# Shaping a nanobody against a rhodanese domain

An aspartate sat on a helical stretch of the target, with leucines close by and loops alongside. That acidic residue, in partly greasy surroundings, was the landmark of our site on a rhodanese domain-containing protein from Veronia. The binder was a nanobody of 125 residues.

Target sequence: MLLTSNEIVEKAKVRIKEVDAQDFLLNMDKYVVIDVREKNELDDGYIDGSVHIPRGTLEMNILKLLSDTLKVTNIEHQPIMLYCRTGARSALSADALQGMGFKEVYSLAGGFKKWQELDYPTVSKK

Starting nanobody: QVQLVETGGGLVQTGGSLRLSCKASGRTSSILPVGWFRQAPGKERDFVAKIHWEIGLPTYADSVKGRFTISRDNASNMVYLLMNNLKPEDTAVYYCAAAAFRYVDGIGGLPEYYWGQGTQVTVSS

Predicted structure:
Amino acid sequence: MLLTSNEIVEKAKVRIKEVDAQDFLLNMDKYVVIDVREKNELDDGYIDGSVHIPRGTLEMNILKLLSDTLKVTNIEHQPIMLYCRTGARSALSADALQGMGFKEVYSLAGGFKKWQELDYPTVSKK
Amino acid sequence: QVQLVETGGGLVQTGGSLRLSCKASGRTSSILPVGWFRQAPGKERDFVAKIHWEIGLPTYADSVKGRFTISRDNASNMVYLLMNNLKPEDTAVYYCAAAAFRYVDGIGGLPEYYWGQGTQVTVSS
């Protein structure tokens, strides 16, 4: 029997940790922040300091990012905040990274949409 | 990347007040915190207070709540620590500290803390 996308997202949310936008903002300095949206979605803005890795290539690129680019020393325990537009893709992403063995993986509840609704700061590529 | 310069330290009697100032220059981010730490002789550096540039939400160590007030002025990139009802145990070097992204090839990723040189506060009995 096939599951809907909503069903797999809700199953992932039971297994992963979500953080609301205010708690995330208060603790921003703890996280490597990853934007898993598609490239064209960044035209509407993004969270400063985030690293862009589209959902479809996340698992293949995350270790190289943390080890080679960011030089993180304790990768397994580095807090990672994942976000997308609404929190669906990032919940699935957090579930996938937990399956790889990451111990401190979080998804931004409500995604970039909620961040914008709260009028929190964004940056633009322009 | 970020430079921080503290002023306002000095000698003050128990019960007195001081205001510390910190000028931040360089690339800061409004979503990251800035604040104050202190180091007493023979002790490790302890958190005092922090505030976010954009939303202005302060956080204080329990030992200073009700006595110290952190504030910021975004137009001048200044952070202030108003210290009232000072006690001898507040004697320390006070450091301004700011989190900022260290961009590598345009990738921010992980913020780092930057520190000022410190300013001495001495509270006499």

All structures and binding outcomes here were computed, not measured. Numbering runs sequentially along each chain, without any antibody numbering scheme.

The aspartate was the target's D29, approached by both CDR1 and CDR3 of the nanobody. CDR2 lay against the target's L25 and L26, while CDR3 also reached the loop carrying its D48 and G49. Each variant was made from the running best and compared with it.

## 1. P33F

With P33F, in CDR1, predicted affinity rose above that of the starting design. The proline had rested against the target's D29 alone, whereas phenylalanine kept that contact and reached L26 too. There was a price: the binder's S29 lost its hydrogen bond to the target's D48, and the binder's I31 left the target's L25 and M28. Laying an aromatic ring against a leucine apparently outweighed those losses, and P33F was carried forward.

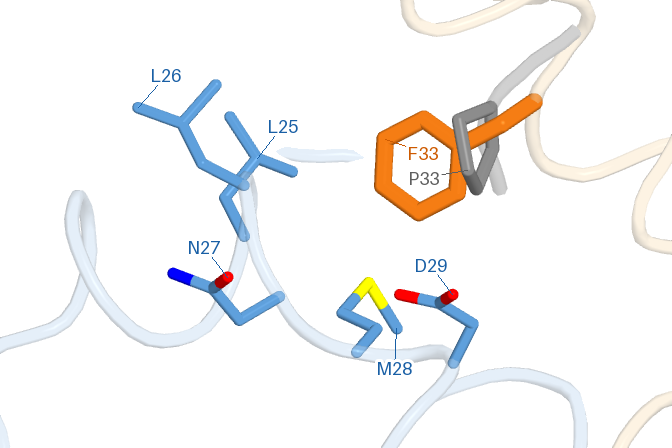
P33F beside target residues L25 to D29, with the old side chain in gray, the new one in orange and the target in blue. Each close-up shows one of several predicted models, with close polar atoms joined by dashes; some don't hold up in repeat predictions, and the text doesn't count them.

## 2. Y103M

The binder with Y103M, in CDR3, was a weaker predicted hit than the running best. Tyrosine had made a hydrogen bond to the target's D48, while methionine found no lasting contact. This mutation removed both a hydroxyl and a flat, rigid ring, so by itself it could not tell us which mattered. Tyrosine stayed.

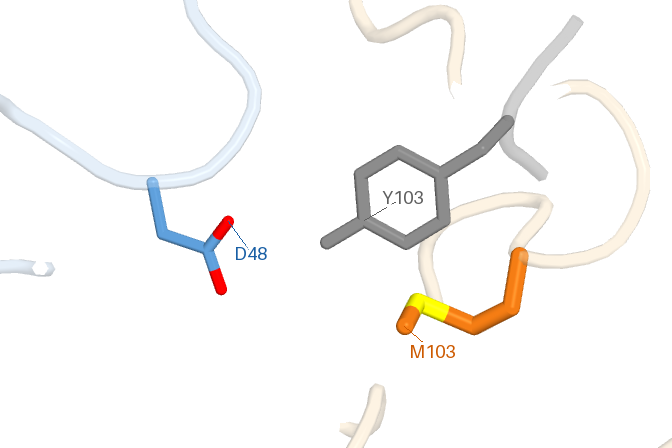
Y103M with the target's D48.

## 3. R102Y

Introducing R102Y, one position earlier in CDR3, gave no real shift in predicted binding. Neither arginine nor tyrosine held a steady contact with the target in these models, which probably explains why trading a positive charge for a ring mattered so little. The running best kept its arginine.

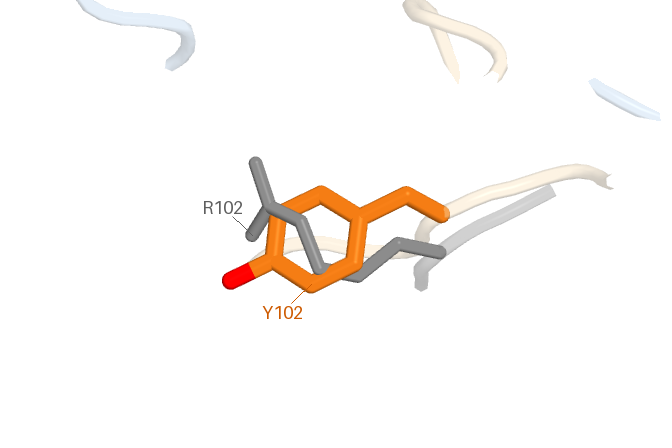
R102Y, with no target residue near enough to be drawn.

## 4. G108E/G109E

The G108E/G109E variant's predicted affinity sank far below the running best, and it could not be placed on the target with confidence. In CDR3, G108 had only grazed the target's G49, S50, V51 and L70, while G109 had made a backbone-to-backbone hydrogen bond with G49.

Glycine lets a loop turn tightly and approach another chain closely. Two glutamates may have hindered that, while also bringing negative charge near the target's D48. We could not divide the blame between them, and both were discarded.

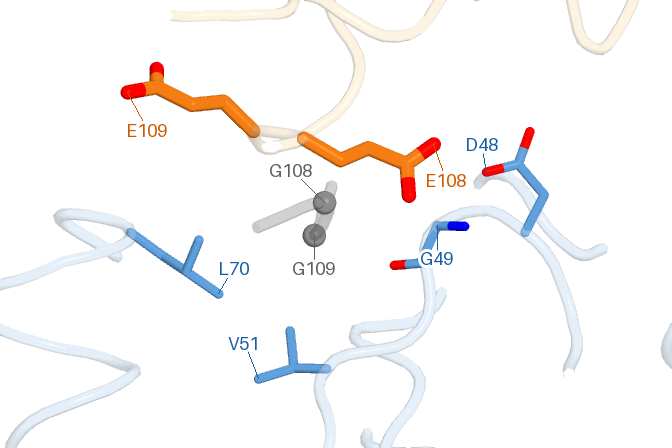
G108E/G109E laid onto the earlier design's pose, with target residues D48, G49, V51 and L70.

## 5. L110V

For L110V, also in CDR3, the computed affinity climbed above the running best. Leucine had lain against the target's Y31, V32 and Q78, whereas the shorter valine met L70.

Other contacts changed with it. The binder's R102 gained a hydrogen bond to the backbone of the target's L70, V104 settled against that same leucine, and Y103 added packing against the target's D48. In CDR1, L32 lost touch with the target's M28. A smaller side chain seems to have let CDR3 seat itself better, and L110V joined the running best.

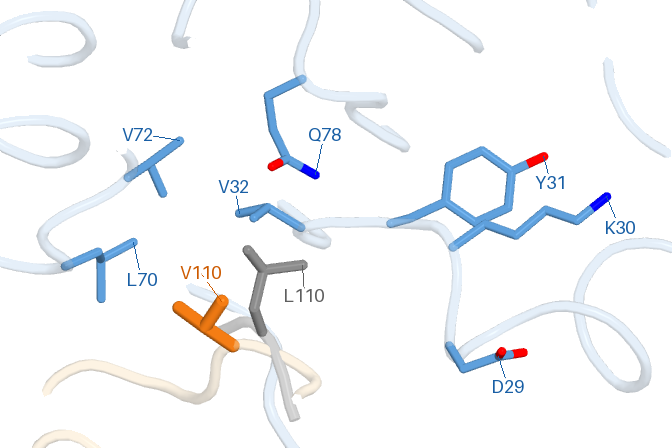
L110V among target residues D29 to V32, L70, V72 and Q78.

## 6. Y113S

The binder with Y113S was a far weaker predicted hit, with no reliable binding arrangement. Late in CDR3, the tyrosine had leaned on the target's D29 and hydrogen-bonded to both its side chain and its backbone. Serine also carries a hydroxyl, but on a much shorter arm, so it presumably could neither reach the aspartate nor cover it. Y113 was retained.

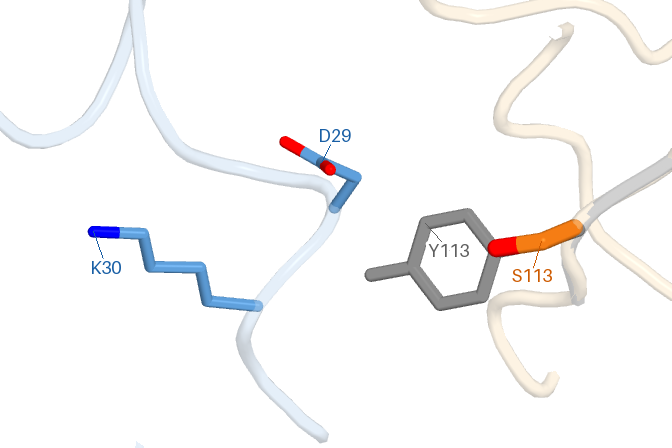
Y113S laid onto the earlier design's pose, near the target's D29 and K30.

## 7. P111Y

Introducing P111Y brought a steep decline in predicted binding. This CDR3 proline had sat against the target's D29 and Y31, while tyrosine touched M28 and D29. The binder's L32 regained the target's M28, but F101 came away from the target's D48, and R102 lost its hydrogen bond to the target's L70.

Proline is compact and restricts the backbone, so a likely reading is that its replacement disturbed the way the whole loop sat. The mutation was dropped.

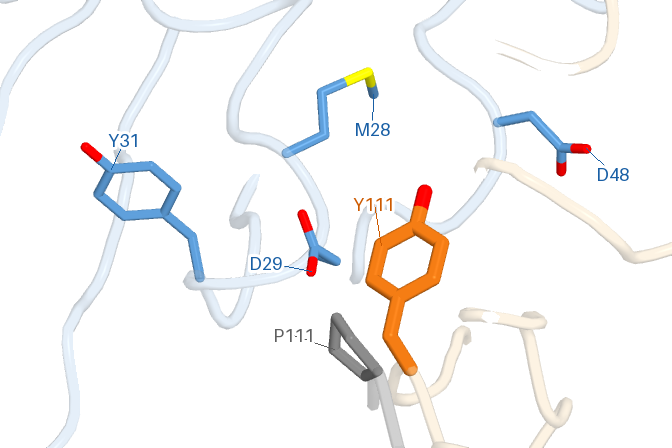
P111Y with target residues M28, D29, Y31 and D48.

## 8. I55L/F101L

The I55L/F101L variant's predicted affinity rose above the running best. In CDR2, leucine at 55 touched the target's L25 and P121, just as isoleucine had. In CDR3, F101 had pressed against the target's D48 and G49, which leucine merely brushed. Meanwhile, the binder's V110 picked up the target's V32.

That added hydrophobic contact may have helped, but the contacts offered no clear explanation, and neither mutation was tested alone. Both were carried forward.

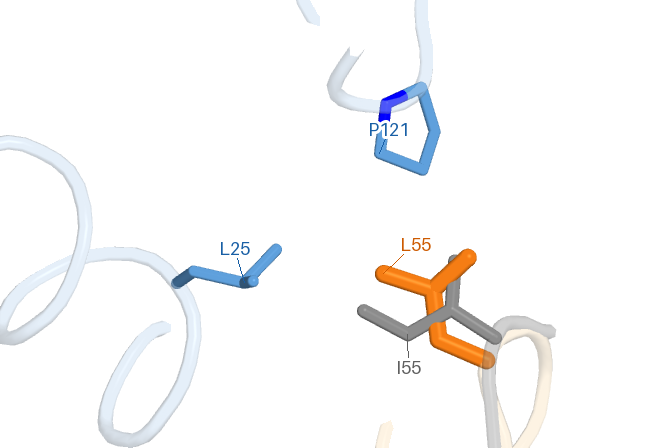
I55L with the target's L25 and P121.

## 9. H52E/Y103K

The binder with H52E/Y103K was predicted to be a much weaker hit, and its position on the target became uncertain. H52, in CDR2, had rested on the target's L25, and Y103 had both contacted and hydrogen-bonded to the target's D48.

You might expect lysine to suit an aspartate, but it lacks tyrosine's ring, and glutamate is an awkward neighbour for a leucine. Either change could have done the damage, and neither was kept.

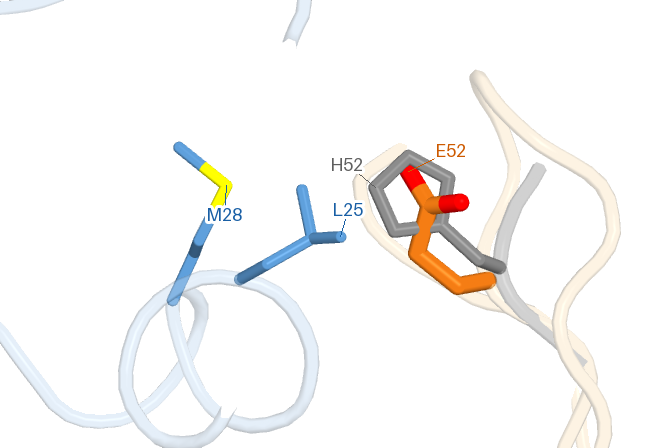
H52E in the variant laid onto the earlier design's pose, with the target's L25 and M28.

## 10. P111M

Introducing P111M lowered predicted binding. By now the proline touched the target's D29, Y31 and V32, and methionine kept only D29. The binder's L101 gained contact with the target's G49, but L32 left the target's D29, and both R102 and V104 let go of the target's L70.

So a flexible side chain, like the aromatic one before it, cost the hydrogen bond to L70. That supported the idea that proline held CDR3 in a useful shape, and it stayed.

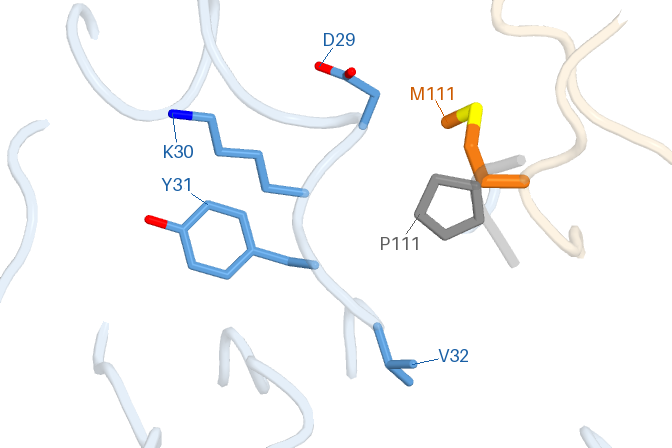
P111M beside target residues D29 to V32.

## 11. F33L/K50R

The F33L/K50R variant's predicted affinity fell far below the running best, with no trustworthy model of the complex. F33 had covered the target's L26, N27 and D29. From CDR2, K50 had engaged the same residues, hydrogen-bonding to the L26 backbone and to N27, and forming a salt bridge with D29.

Both mutations look conservative on paper. Yet leucine lacks a flat face, and arginine presents its charge on a larger group with different geometry. This patch probably demanded a precise fit, though we could not say which change upset it. Both were set aside.

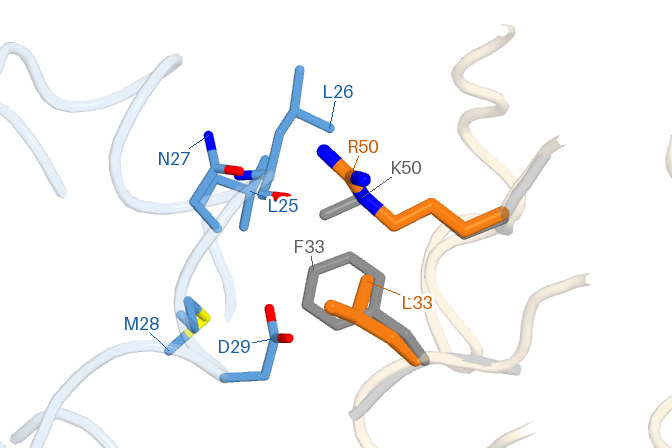
F33L/K50R laid onto the earlier design's pose, with target residues L25 to D29.

## 12. Y103F

The binder with Y103F was a comparable predicted hit to the running best. Phenylalanine gave up tyrosine's hydrogen bond and packing with the target's D48, and lay against G49 instead.

Recall that methionine here had fared worse. Although that comparison was made in an earlier design, the two results suggested that the aromatic ring mattered more than the hydroxyl. With nothing gained, Y103 remained.

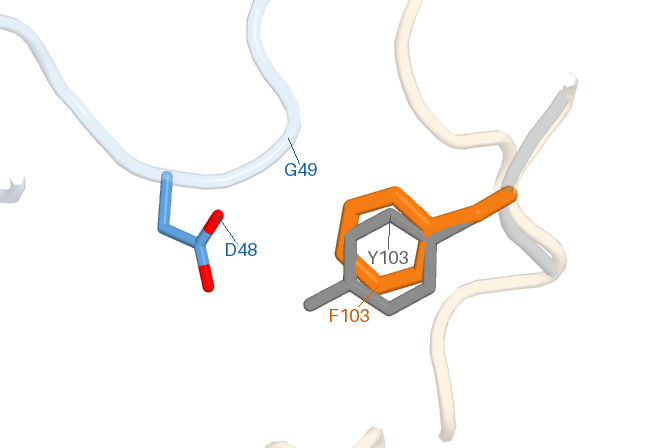
Y103F with the target's D48 and G49.

## 13. L55F

Introducing L55F, in CDR2, produced a decline in predicted binding. Phenylalanine kept leucine's contacts with the target's L25 and P121 and added Y120, so the contacts alone did not explain the result. Perhaps the ring fitted this spot less comfortably than a branched aliphatic side chain. The running best kept leucine.

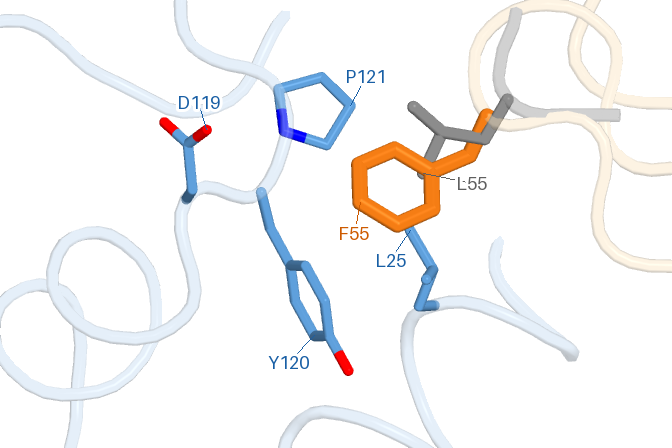
L55F among target residues L25, D119, Y120 and P121.

## 14. G108L

The G108L variant's predicted affinity dropped far below the running best. Where glycine had skimmed the target's G49, S50, V51 and L70, leucine made firm contact with G49. But the binder's R102 and V104 lost their hold on the target's L70, and Y103 no longer packed against the target's D48.

This time G109 was unchanged and no charge was added, so bulk or lost backbone freedom at 108 seemed enough to unseat the loop. Glycine stayed.

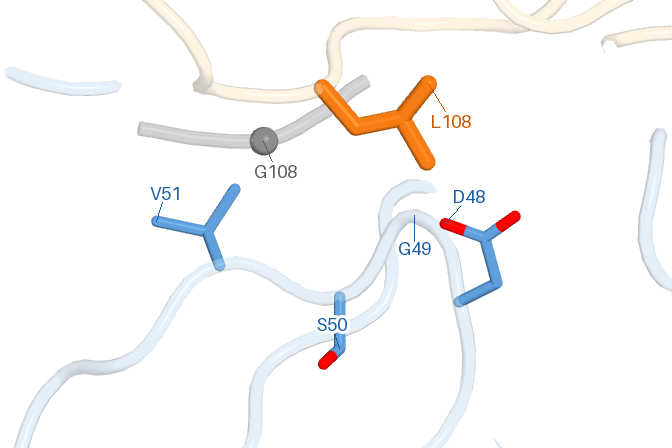
G108L beside target residues D48 to V51.

## 15. F33Y

The binder with F33Y was a weaker predicted hit than the running best. Tyrosine preserved the ring's contacts with the target's L26, N27 and D29, and added hydrogen bonds to the backbone of L25, N27 and M28. However, the binder's K50 lost its salt bridge to the target's D29, and L57 lost contact with the target's L26. Accommodating the hydroxyl apparently cost more than its bonds returned, so phenylalanine was kept.

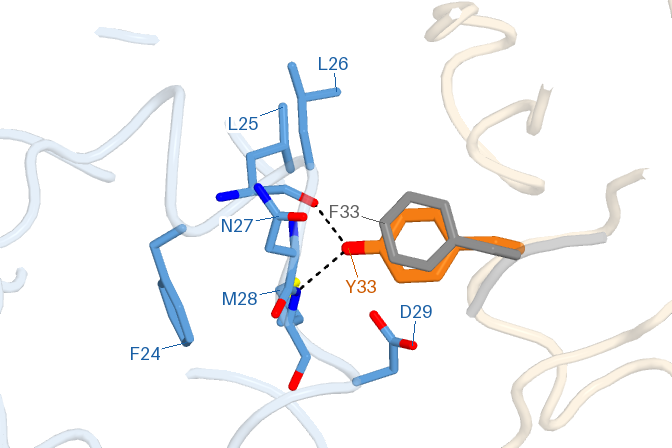
F33Y with target residues F24 to D29.

## What this target wants

The best design overall carried P33F/I55L/F101L/L110V. It was predicted to bind far better than the starting nanobody, with a confidently modelled interface.

Final nanobody: QVQLVETGGGLVQTGGSLRLSCKASGRTSSILFVGWFRQAPGKERDFVAKIHWELGLPTYADSVKGRFTISRDNASNMVYLLMNNLKPEDTAVYYCAAAALRYVDGIGGVPEYYWGQGTQVTVSS

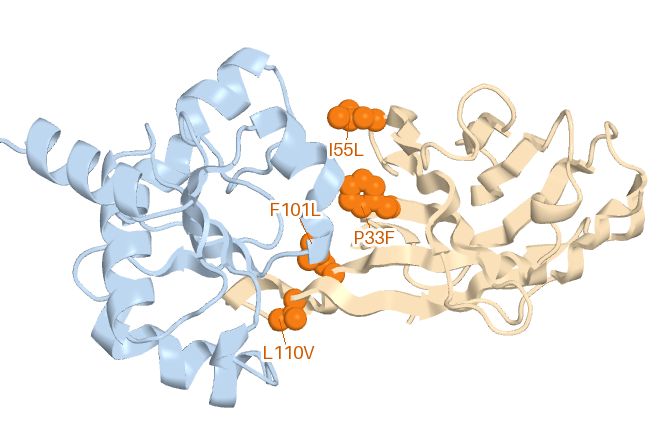
The whole final complex, with the target in pale blue, the binder in pale orange and the side chains that differ from the start as orange spheres.

Around the target's D29, the predictions favored phenylalanine at binder position 33 and tyrosine at 113, with lysine at 50 supplying a salt bridge. Over the target's L25, L26 and P121, the best design placed H52, L55 and L57, and leucine was preferred to phenylalanine at 55.

Beside the target's D48 and G49, the predictions favored an aromatic ring at binder position 103, with or without a hydroxyl, and glycine at 108, next to the backbone hydrogen bond from G109. Valine at 110 and proline at 111 suited the surface around the target's V32, and appeared to help the binder's R102 and V104 reach the target's L70.

The models argued against larger side chains at binder positions 108 and 111, serine at 113, a hydroxyl on the ring at 33, and the paired charged substitutions tried in CDR2 and CDR3. Above all, they disfavored new contacts that came at the expense of the existing hold on the target's D29 and L70.